Nanobody variants against a Planctomycetaceae STAS domain-containing protein

Target, the STAS domain-containing protein: MYSCNKQGAISIIEGTDALALDYLEEIGGLFDECLNSGQPKIVFSFKNTPLVDSAGLEWLLDALEKCLISGGNLKLAAPNPLCEDILRITGFLSRFEVYPDTLSAVGSYTR

Starting nanobody, numbered sequentially along its chain: EVQLVESGGGVVQPGGSLRLSCVASRIDFSRHIFAWYRQTPGNQRDWLATISPSGYTYYADSVKGRFTVSRDNAKNTVYLQMNSLRPEDTALYYCRDYLNGYWGQGTLVTVSS

Computed backbone of the complex, before any changes:
């Protein structure tokens, strides 16, 4: 289950399911709604996301590109140690701004 | 070419234990993420557990508390310790190079009284 919550102009996508193939249609729908609200300032929070697969990683790259094209950004927050290890091994830590918690990621947009 | 070879399958009574092994070759094992899956006839392969290079793990609810995945980087081997086995655990068990999509040939586990 995924949801999108707003904090000011910033959209926060988070859920309790893996960032994986079976959930990408749901996540993509929420993300597309965030793109339609102007210049996208989006945080994907891994706070309760237990795992990410190859399809999920590919989706993150595509989503980042969509945000950047629109003059916005997609930032990542709160990966658990397993997800962080996956992000590190795949080089994602050099492609995304990654924050230890959701609040820090949200705060980064106001500075 | 990456090669993954599972072993340790066999016949065991309900409540019993087995330890599966997966030996990986032709890769830098210590930098790869591995997972275990199982498959019954006519069904898709079900994910069971994933282990990162640093040893972090995550398990499917169906096996959490009964199965333990581990790795020995010196032996290029991933293990699946299966305890409290049930008849529904009967399946062909596969290891996978999680992100790169390579599969082993599988090892059969039969849980039967």
């Amino acid at each position: 289950m995924y949801s999108c919550n707003k904090q000011g102009a910033i959209s926060i996508i988070e859920g309790t399911d893996a960032l994986a193939l079976d959930y990408l249609e749901e996540i993509g729908g929420l993300f597309d709604e965030c793109l339609n609200s102007g210049q996208p300032k989006i945080v994907f929070s891994f706070k309760n996301t237990p795992l990410v697969d190859s399809a999920g990683l590919e989706w993150l790259l595509d989503a980042l590109e969509k945000c950047l094209i629109s003059g916005g950004n997609l930032k990542l927050a709160a990966p658990n140690p397993l997800c962080e290890d996956i992000l590190r091994i795949t080089g994602f830590l050099s492609r995304f701004e990654v924050y230890p918690d959701t609040l820090s990621a949200v705060g980064s947009y106001t500075r | 070419e990456v090669q993954l070879v599972e072993s340790g399958g066999g016949v065991v009574q309900p409540g019993g234990s087995l330890r599966l092994s997966c030996v990986a070759s032709r890769i830098d094992f210590s930098r790869h993420i591995f997972a275990w899956y199982r498959q019954t006839p006519g069904n898709q392969r079900d994910w069971l557990a994933t282990i990162s290079p640093s040893g972090y793990t995550y398990y499917a609810d169906s096996v959490k508390g009964r199965f333990t995945v581990s790795r020995d980087n010196a032996k290029n081997t991933v293990y699946l310790q299966m305890n409290s086995l049930r008849p529904e655990d009967t399946a062909l068990y596969y290891c996978r190079d999680y992100l790169n999509g390579y599969w082993g040939q599988g090892t059969l586990v039969t849980v039967s009284s």

All structures and effects here are computed, and none has been checked by experiment.

Variant 1. S54D with Y58R is predicted to impair binding severely. In the template, the starting nanobody, CDR2 residue S54 hydrogen-bonds to target D85, and Y58 rests on target P50 and L51. The variant has no reliable pose, perhaps because it sets an acid beside an acid and a charge on a nonpolar patch.

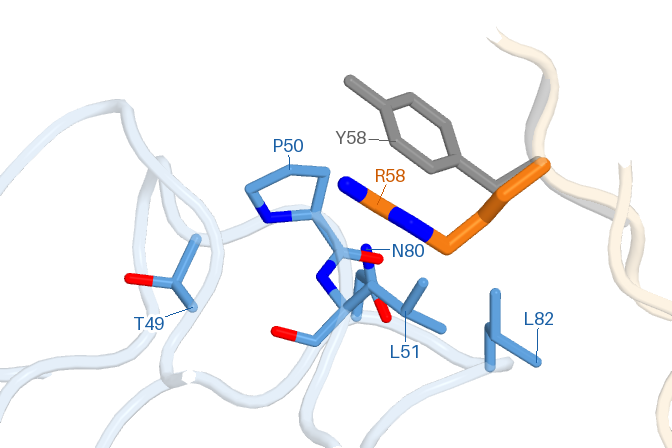
Y58R overlaid on the template's pose near target P50 and L51, with the old side chain gray, the new one orange and target residues blue. Here and below, any dashes link polar atoms that lie close in one sampled model; the text counts only contacts that most of the models share.

Variant 2. Swapping in T50L and Y56W, both in CDR2, leaves predicted binding about the same. L50 keeps the threonine's contact with target L51, while W56 holds target P81 and L82 but lets go of D85. Binder I33 gains target I89 and binder S54 hydrogen-bonds to target R88, but framework W47 loses target L51. These shifts may cancel, and the template stays.

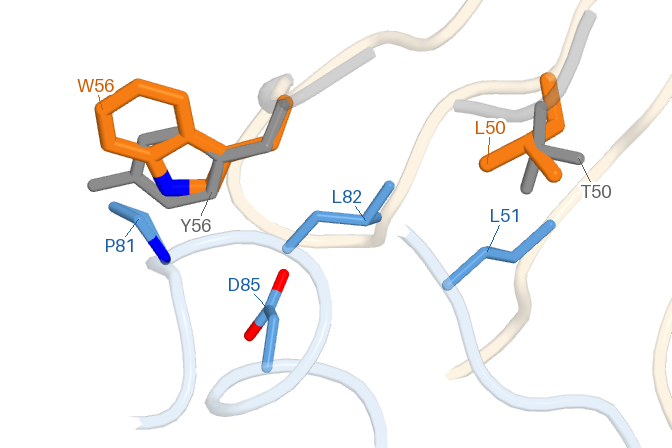
Y56W and T50L beside target L51, P81, L82 and D85.

Variant 3. S52E and L99Y together are predicted to impair binding heavily. Template S52 hydrogen-bonds to target D85, and L99 in CDR3 lies against target D53, S54 and L57. No dependable complex emerges. Glutamate could repel D85, and tyrosine may be too bulky for the leucine's place.

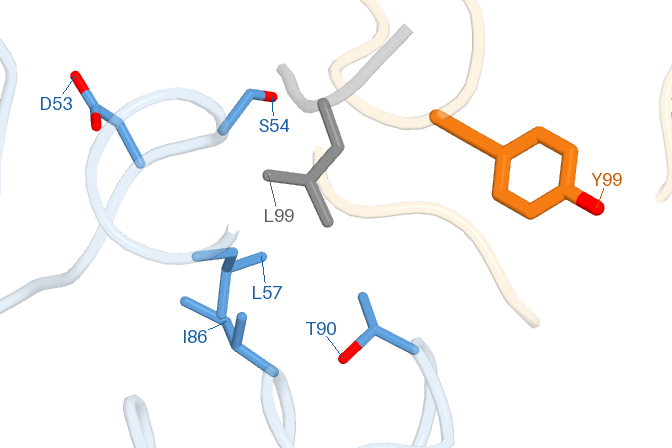
L99Y overlaid on the template's pose near target D53, S54 and L57.

Variant 4. With I33L and L99Q, predicted binding falls sharply. Template I33, in CDR1, touches target I86, and the new pose is too uncertain to show what replaces that contact. Leucine branches differently from isoleucine, while glutamine brings a polar amide toward target L57; either could spoil the fit.

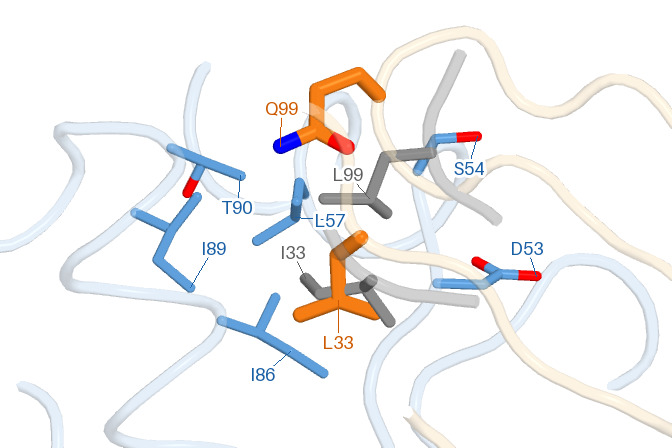
L99Q and I33L with target D53, S54, L57, I86 and I89.

Variant 5. The pair T50M and Y98I is predicted to impair binding greatly. Both original residues contact target L51, with Y98 in CDR3 also reaching target D53. The variant finds no convincing placement, although both replacements are hydrophobic, so shape may matter as much as oiliness here.

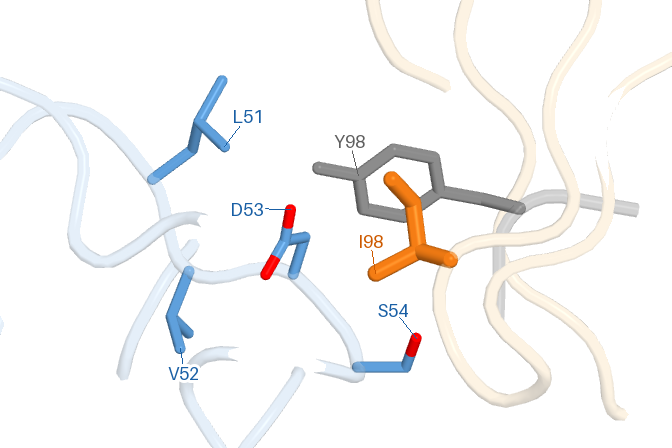
Y98I next to target L51, V52 and D53.

Variant 6. R31Q with S54R is predicted to improve binding. Position 31 in CDR1 only grazes target I89, before and after. R54 retains the backbone hydrogen bond to target D85, replaces the serine's other hydrogen bond with a salt bridge, and lies along target D85 and R88. Binder I33 also picks up target I89. The salt bridge plausibly outweighs the nearby positive charge of R88, though neither swap is tested alone. This becomes the template.

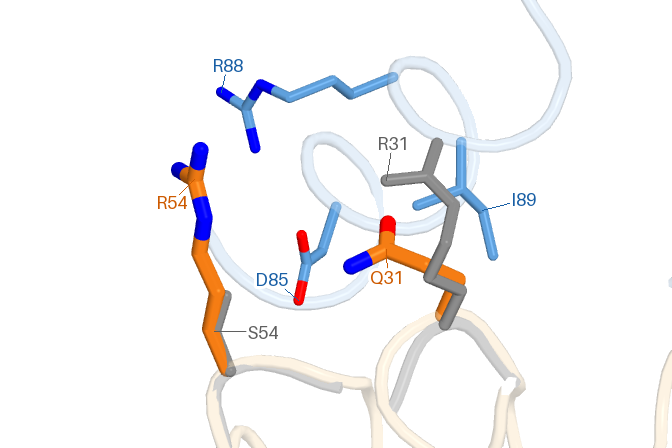
S54R and R31Q facing target D85, R88 and I89.

Variant 7. Y56R plus L99V is predicted to impair binding substantially. The pair removes the ring covering target P81 and L82 and shortens the side chain reaching target L57. Lost nonpolar packing is a likely cause, but there is no trustworthy pose to confirm it.

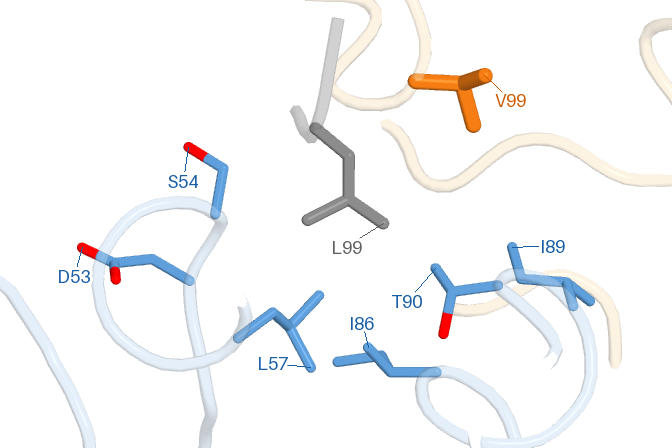
L99V overlaid on the template's pose near target D53, S54 and L57.

Variant 8. For S52V with Y56N, the predicted loss of binding is large. Valine lacks the hydroxyl that S52 offers target D85, and asparagine is a small, polar substitute for the ring on target P81 and L82. Either may explain why the model cannot settle on a complex.

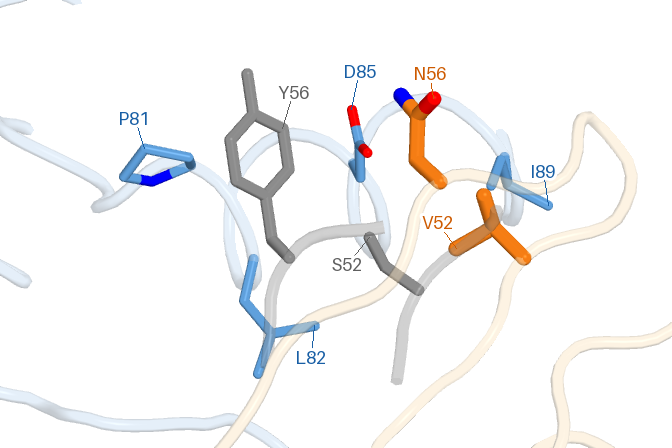
S52V and Y56N near target P81, L82 and D85.

Variant 9. Combining T50F and Y56L is predicted to impair binding markedly, and leaves the pose unresolved. Phenylalanine may crowd the spot where threonine meets target L51, while leucine lacks the flat face that both tyrosine and tryptophan present to target P81 and L82.

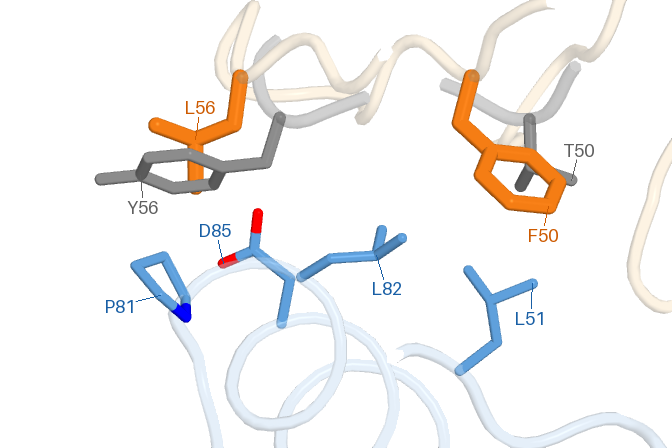
Y56L and T50F with target L51, P81, L82 and D85.

Variant 10. T50G and R54F bring a steep drop in predicted binding. Glycine has no side chain to lay against target L51, and phenylalanine cannot form the salt bridge to target D85. With no credible pose, the two losses cannot be weighed separately.

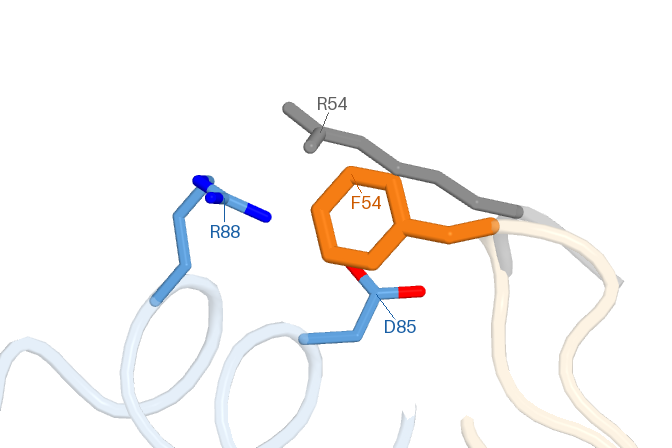
R54F overlaid on the template's pose beside target D85 and R88.

Variant 11. Y98P with L99Y is predicted to impair binding profoundly. These neighbors normally cover the target from L51 to L57, but the variant has no reliable docking. Proline removes a ring and may bend CDR3, while tyrosine at 99 again adds bulk.

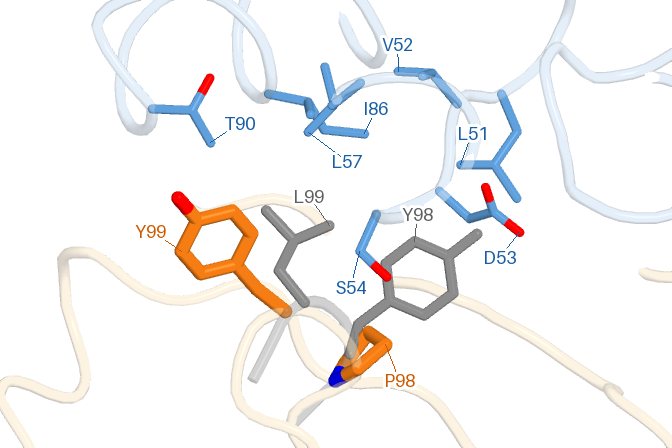
L99Y and Y98P overlaid on the template's pose near target L51, D53, S54 and L57.

Variant 12. Together, G55A and Y58F are predicted to improve binding. Neither glycine nor alanine at 55 makes a lasting target contact, and F58 sits on target P50 and L51 just as tyrosine does. The contacts therefore do not explain the gain. Dropping a hydroxyl may suit this nonpolar patch, or alanine may stiffen CDR2. Both swaps enter the template.

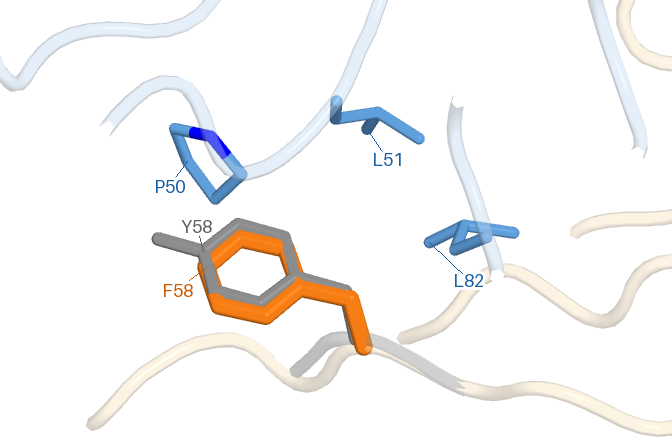
Y58F against target P50, L51 and L82.

Variant 13. Q31L with R54N is predicted to impair binding. Position 31 stays peripheral, with glutamine brushing target R88 and I89 and leucine only I89. N54 keeps the backbone hydrogen bond to target D85 and adds another, but gives up the salt bridge and the packing on target R88. A neutral donor seems to support the pose while offering less than arginine, though Q31L may contribute.

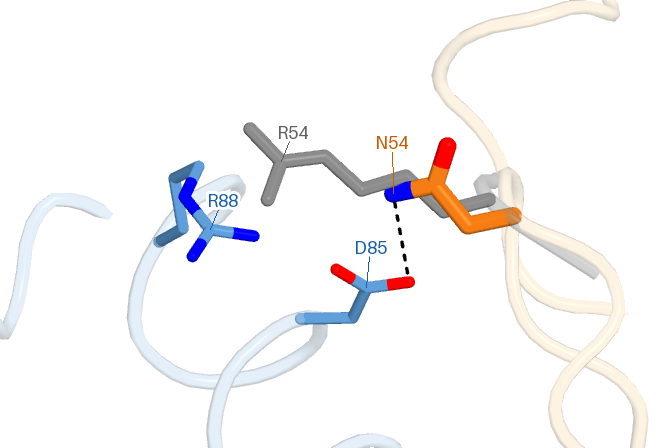
R54N beside target D85 and R88.

Variant 14. The adjacent swaps Y56S and T57Y are predicted to impair binding strongly. S56 still touches target P81 and L82 and now hydrogen-bonds to D85, while position 57 merely skims L82 with either side chain. Binder T50 gains target L82, and Y98 gains packing and a backbone hydrogen bond with target V52. However, R54 loses its salt bridge and backbone hydrogen bond to target D85, and F58 slips off target L51. The ring at 56 may help hold its neighbors in place.

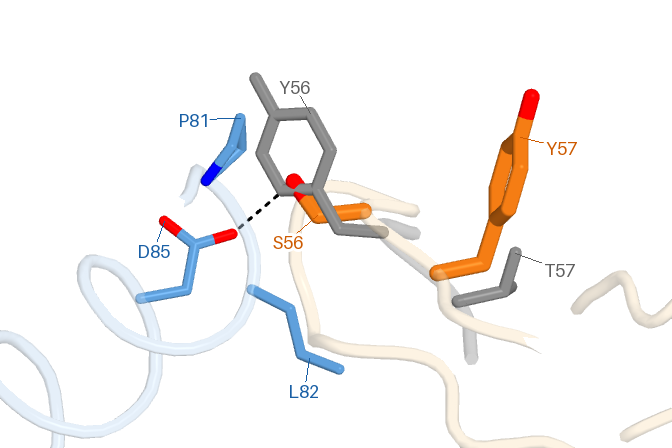
Y56S and T57Y near target P81, L82 and D85.

Variant 15. Predicted binding is far weaker with P53L and R54Y. Template P53 leans on target I89 and probably helps shape CDR2. Replacing it may loosen the loop just as tyrosine removes the charge pairing with target D85, though the pose is too doubtful to tell.

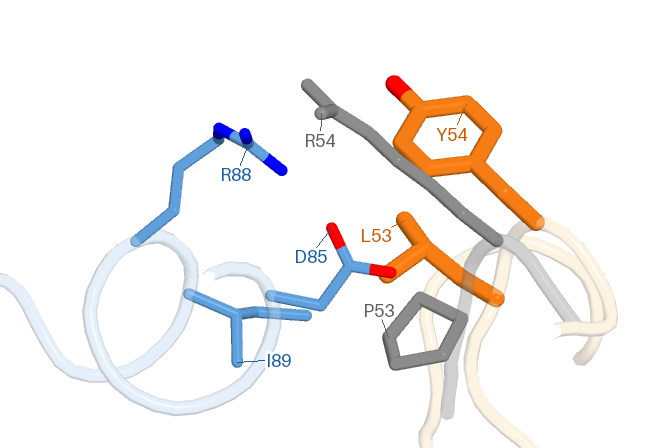
R54Y and P53L with target D85, R88 and I89.

Variant 16. R54W plus Y98A is predicted to impair binding severely, with no well-defined complex. Tryptophan cannot pair with the charge of target D85, and alanine is probably too short to span target L51 and D53. Every aromatic tried at 54 fares this way, although always alongside another swap.

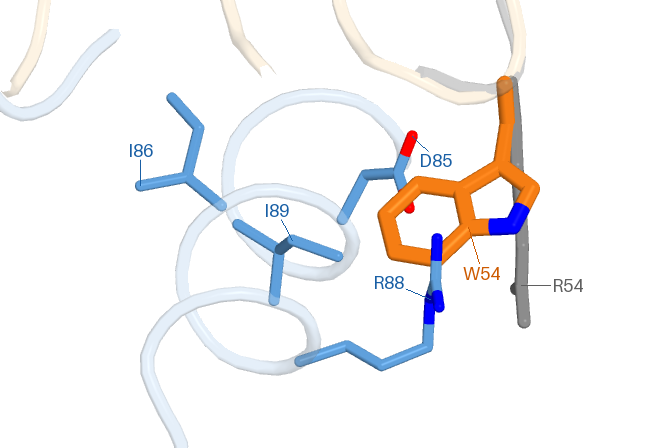
R54W overlaid on the template's pose near target D85 and R88.

Variant 17. I33V with F58L is predicted to improve binding. The shorter V33 only brushes target I86 and I89, while L58 preserves the packing on target P50 and L51. Binder L99 gains target I86 and leaves target S54, and W47 loses target L51. Trimming these side chains may let the surfaces settle together better, but the contacts offer no clear explanation. This is the new template.

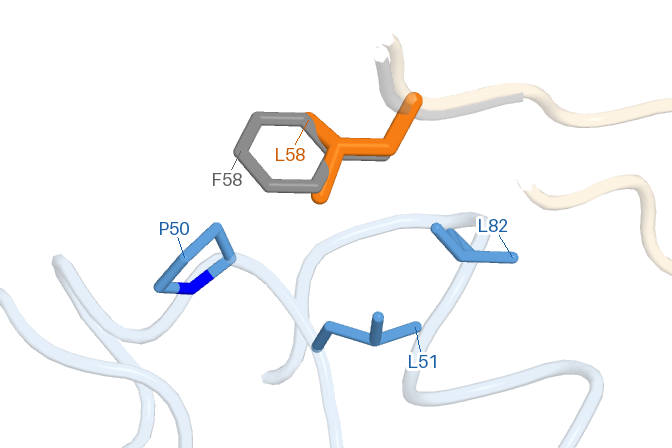
F58L against target P50, L51 and L82.

Variant 18. Introducing S52I and P53V is predicted to impair binding heavily. The pair discards the serine's hydrogen bond to target D85 and the proline now resting on target D85 and I89. No firm pose results, possibly because branched nonpolar side chains crowd the acid without bonding to it.

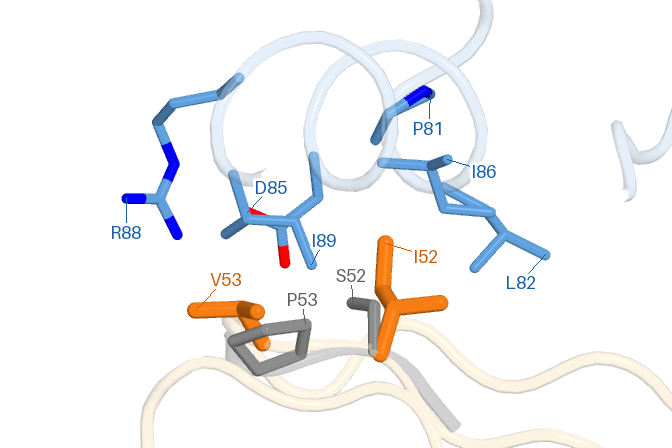
S52I and P53V overlaid on the template's pose near target D85 and I89.

Variant 19. Y56S with Y98G causes a large fall in predicted binding. One lost ring covers target P81, L82 and D85, and the other target L51 and D53. The model finds no secure placement, consistent with both being important supports.

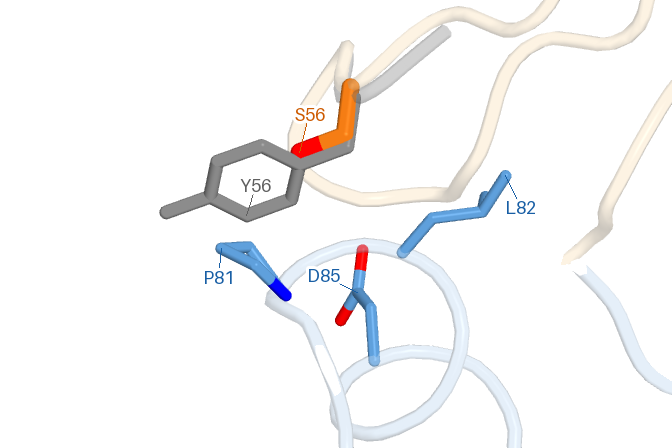
Y56S overlaid on the template's pose near target P81, L82 and D85.

The best design is variant 17, which differs from the start by R31Q, I33V, S54R, G55A and Y58L. It is predicted to bind far better than the starting nanobody, with a confidently modelled interface.

Final sequence: EVQLVESGGGVVQPGGSLRLSCVASRIDFSQHVFAWYRQTPGNQRDWLATISPRAYTLYADSVKGRFTVSRDNAKNTVYLQMNSLRPEDTALYYCRDYLNGYWGQGTLVTVSS

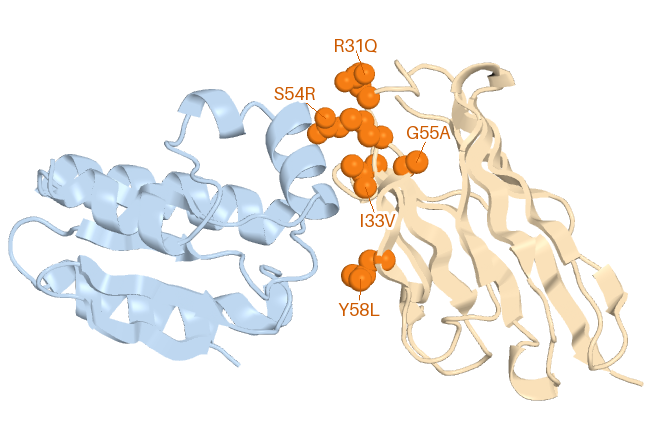
The final complex, with the target pale blue, the binder pale orange and side chains that differ from the start as orange spheres.

The predictions favor a binder whose CDR2 surrounds target D85, with a small hydrogen-bonding serine at 52, proline at 53 reaching target I89, and arginine at 54 supplying a salt bridge. Nonpolar target patches carry much of the rest. Target P81 and L82 suit an aromatic at binder 56, while target P50 and L51 suit leucine or phenylalanine at 58, with threonine or leucine at 50 also meeting L51. In CDR3, the preference is for Y98 across target L51 and D53, and L99 against target D53 and I86.

Since all swaps come in pairs, individual preferences remain inferences. The predictions argue against acids near target D85, aromatics at binder 54, branched side chains at 52, a charge at 58, a nonaromatic residue at 56, and replacing Y98 or L99.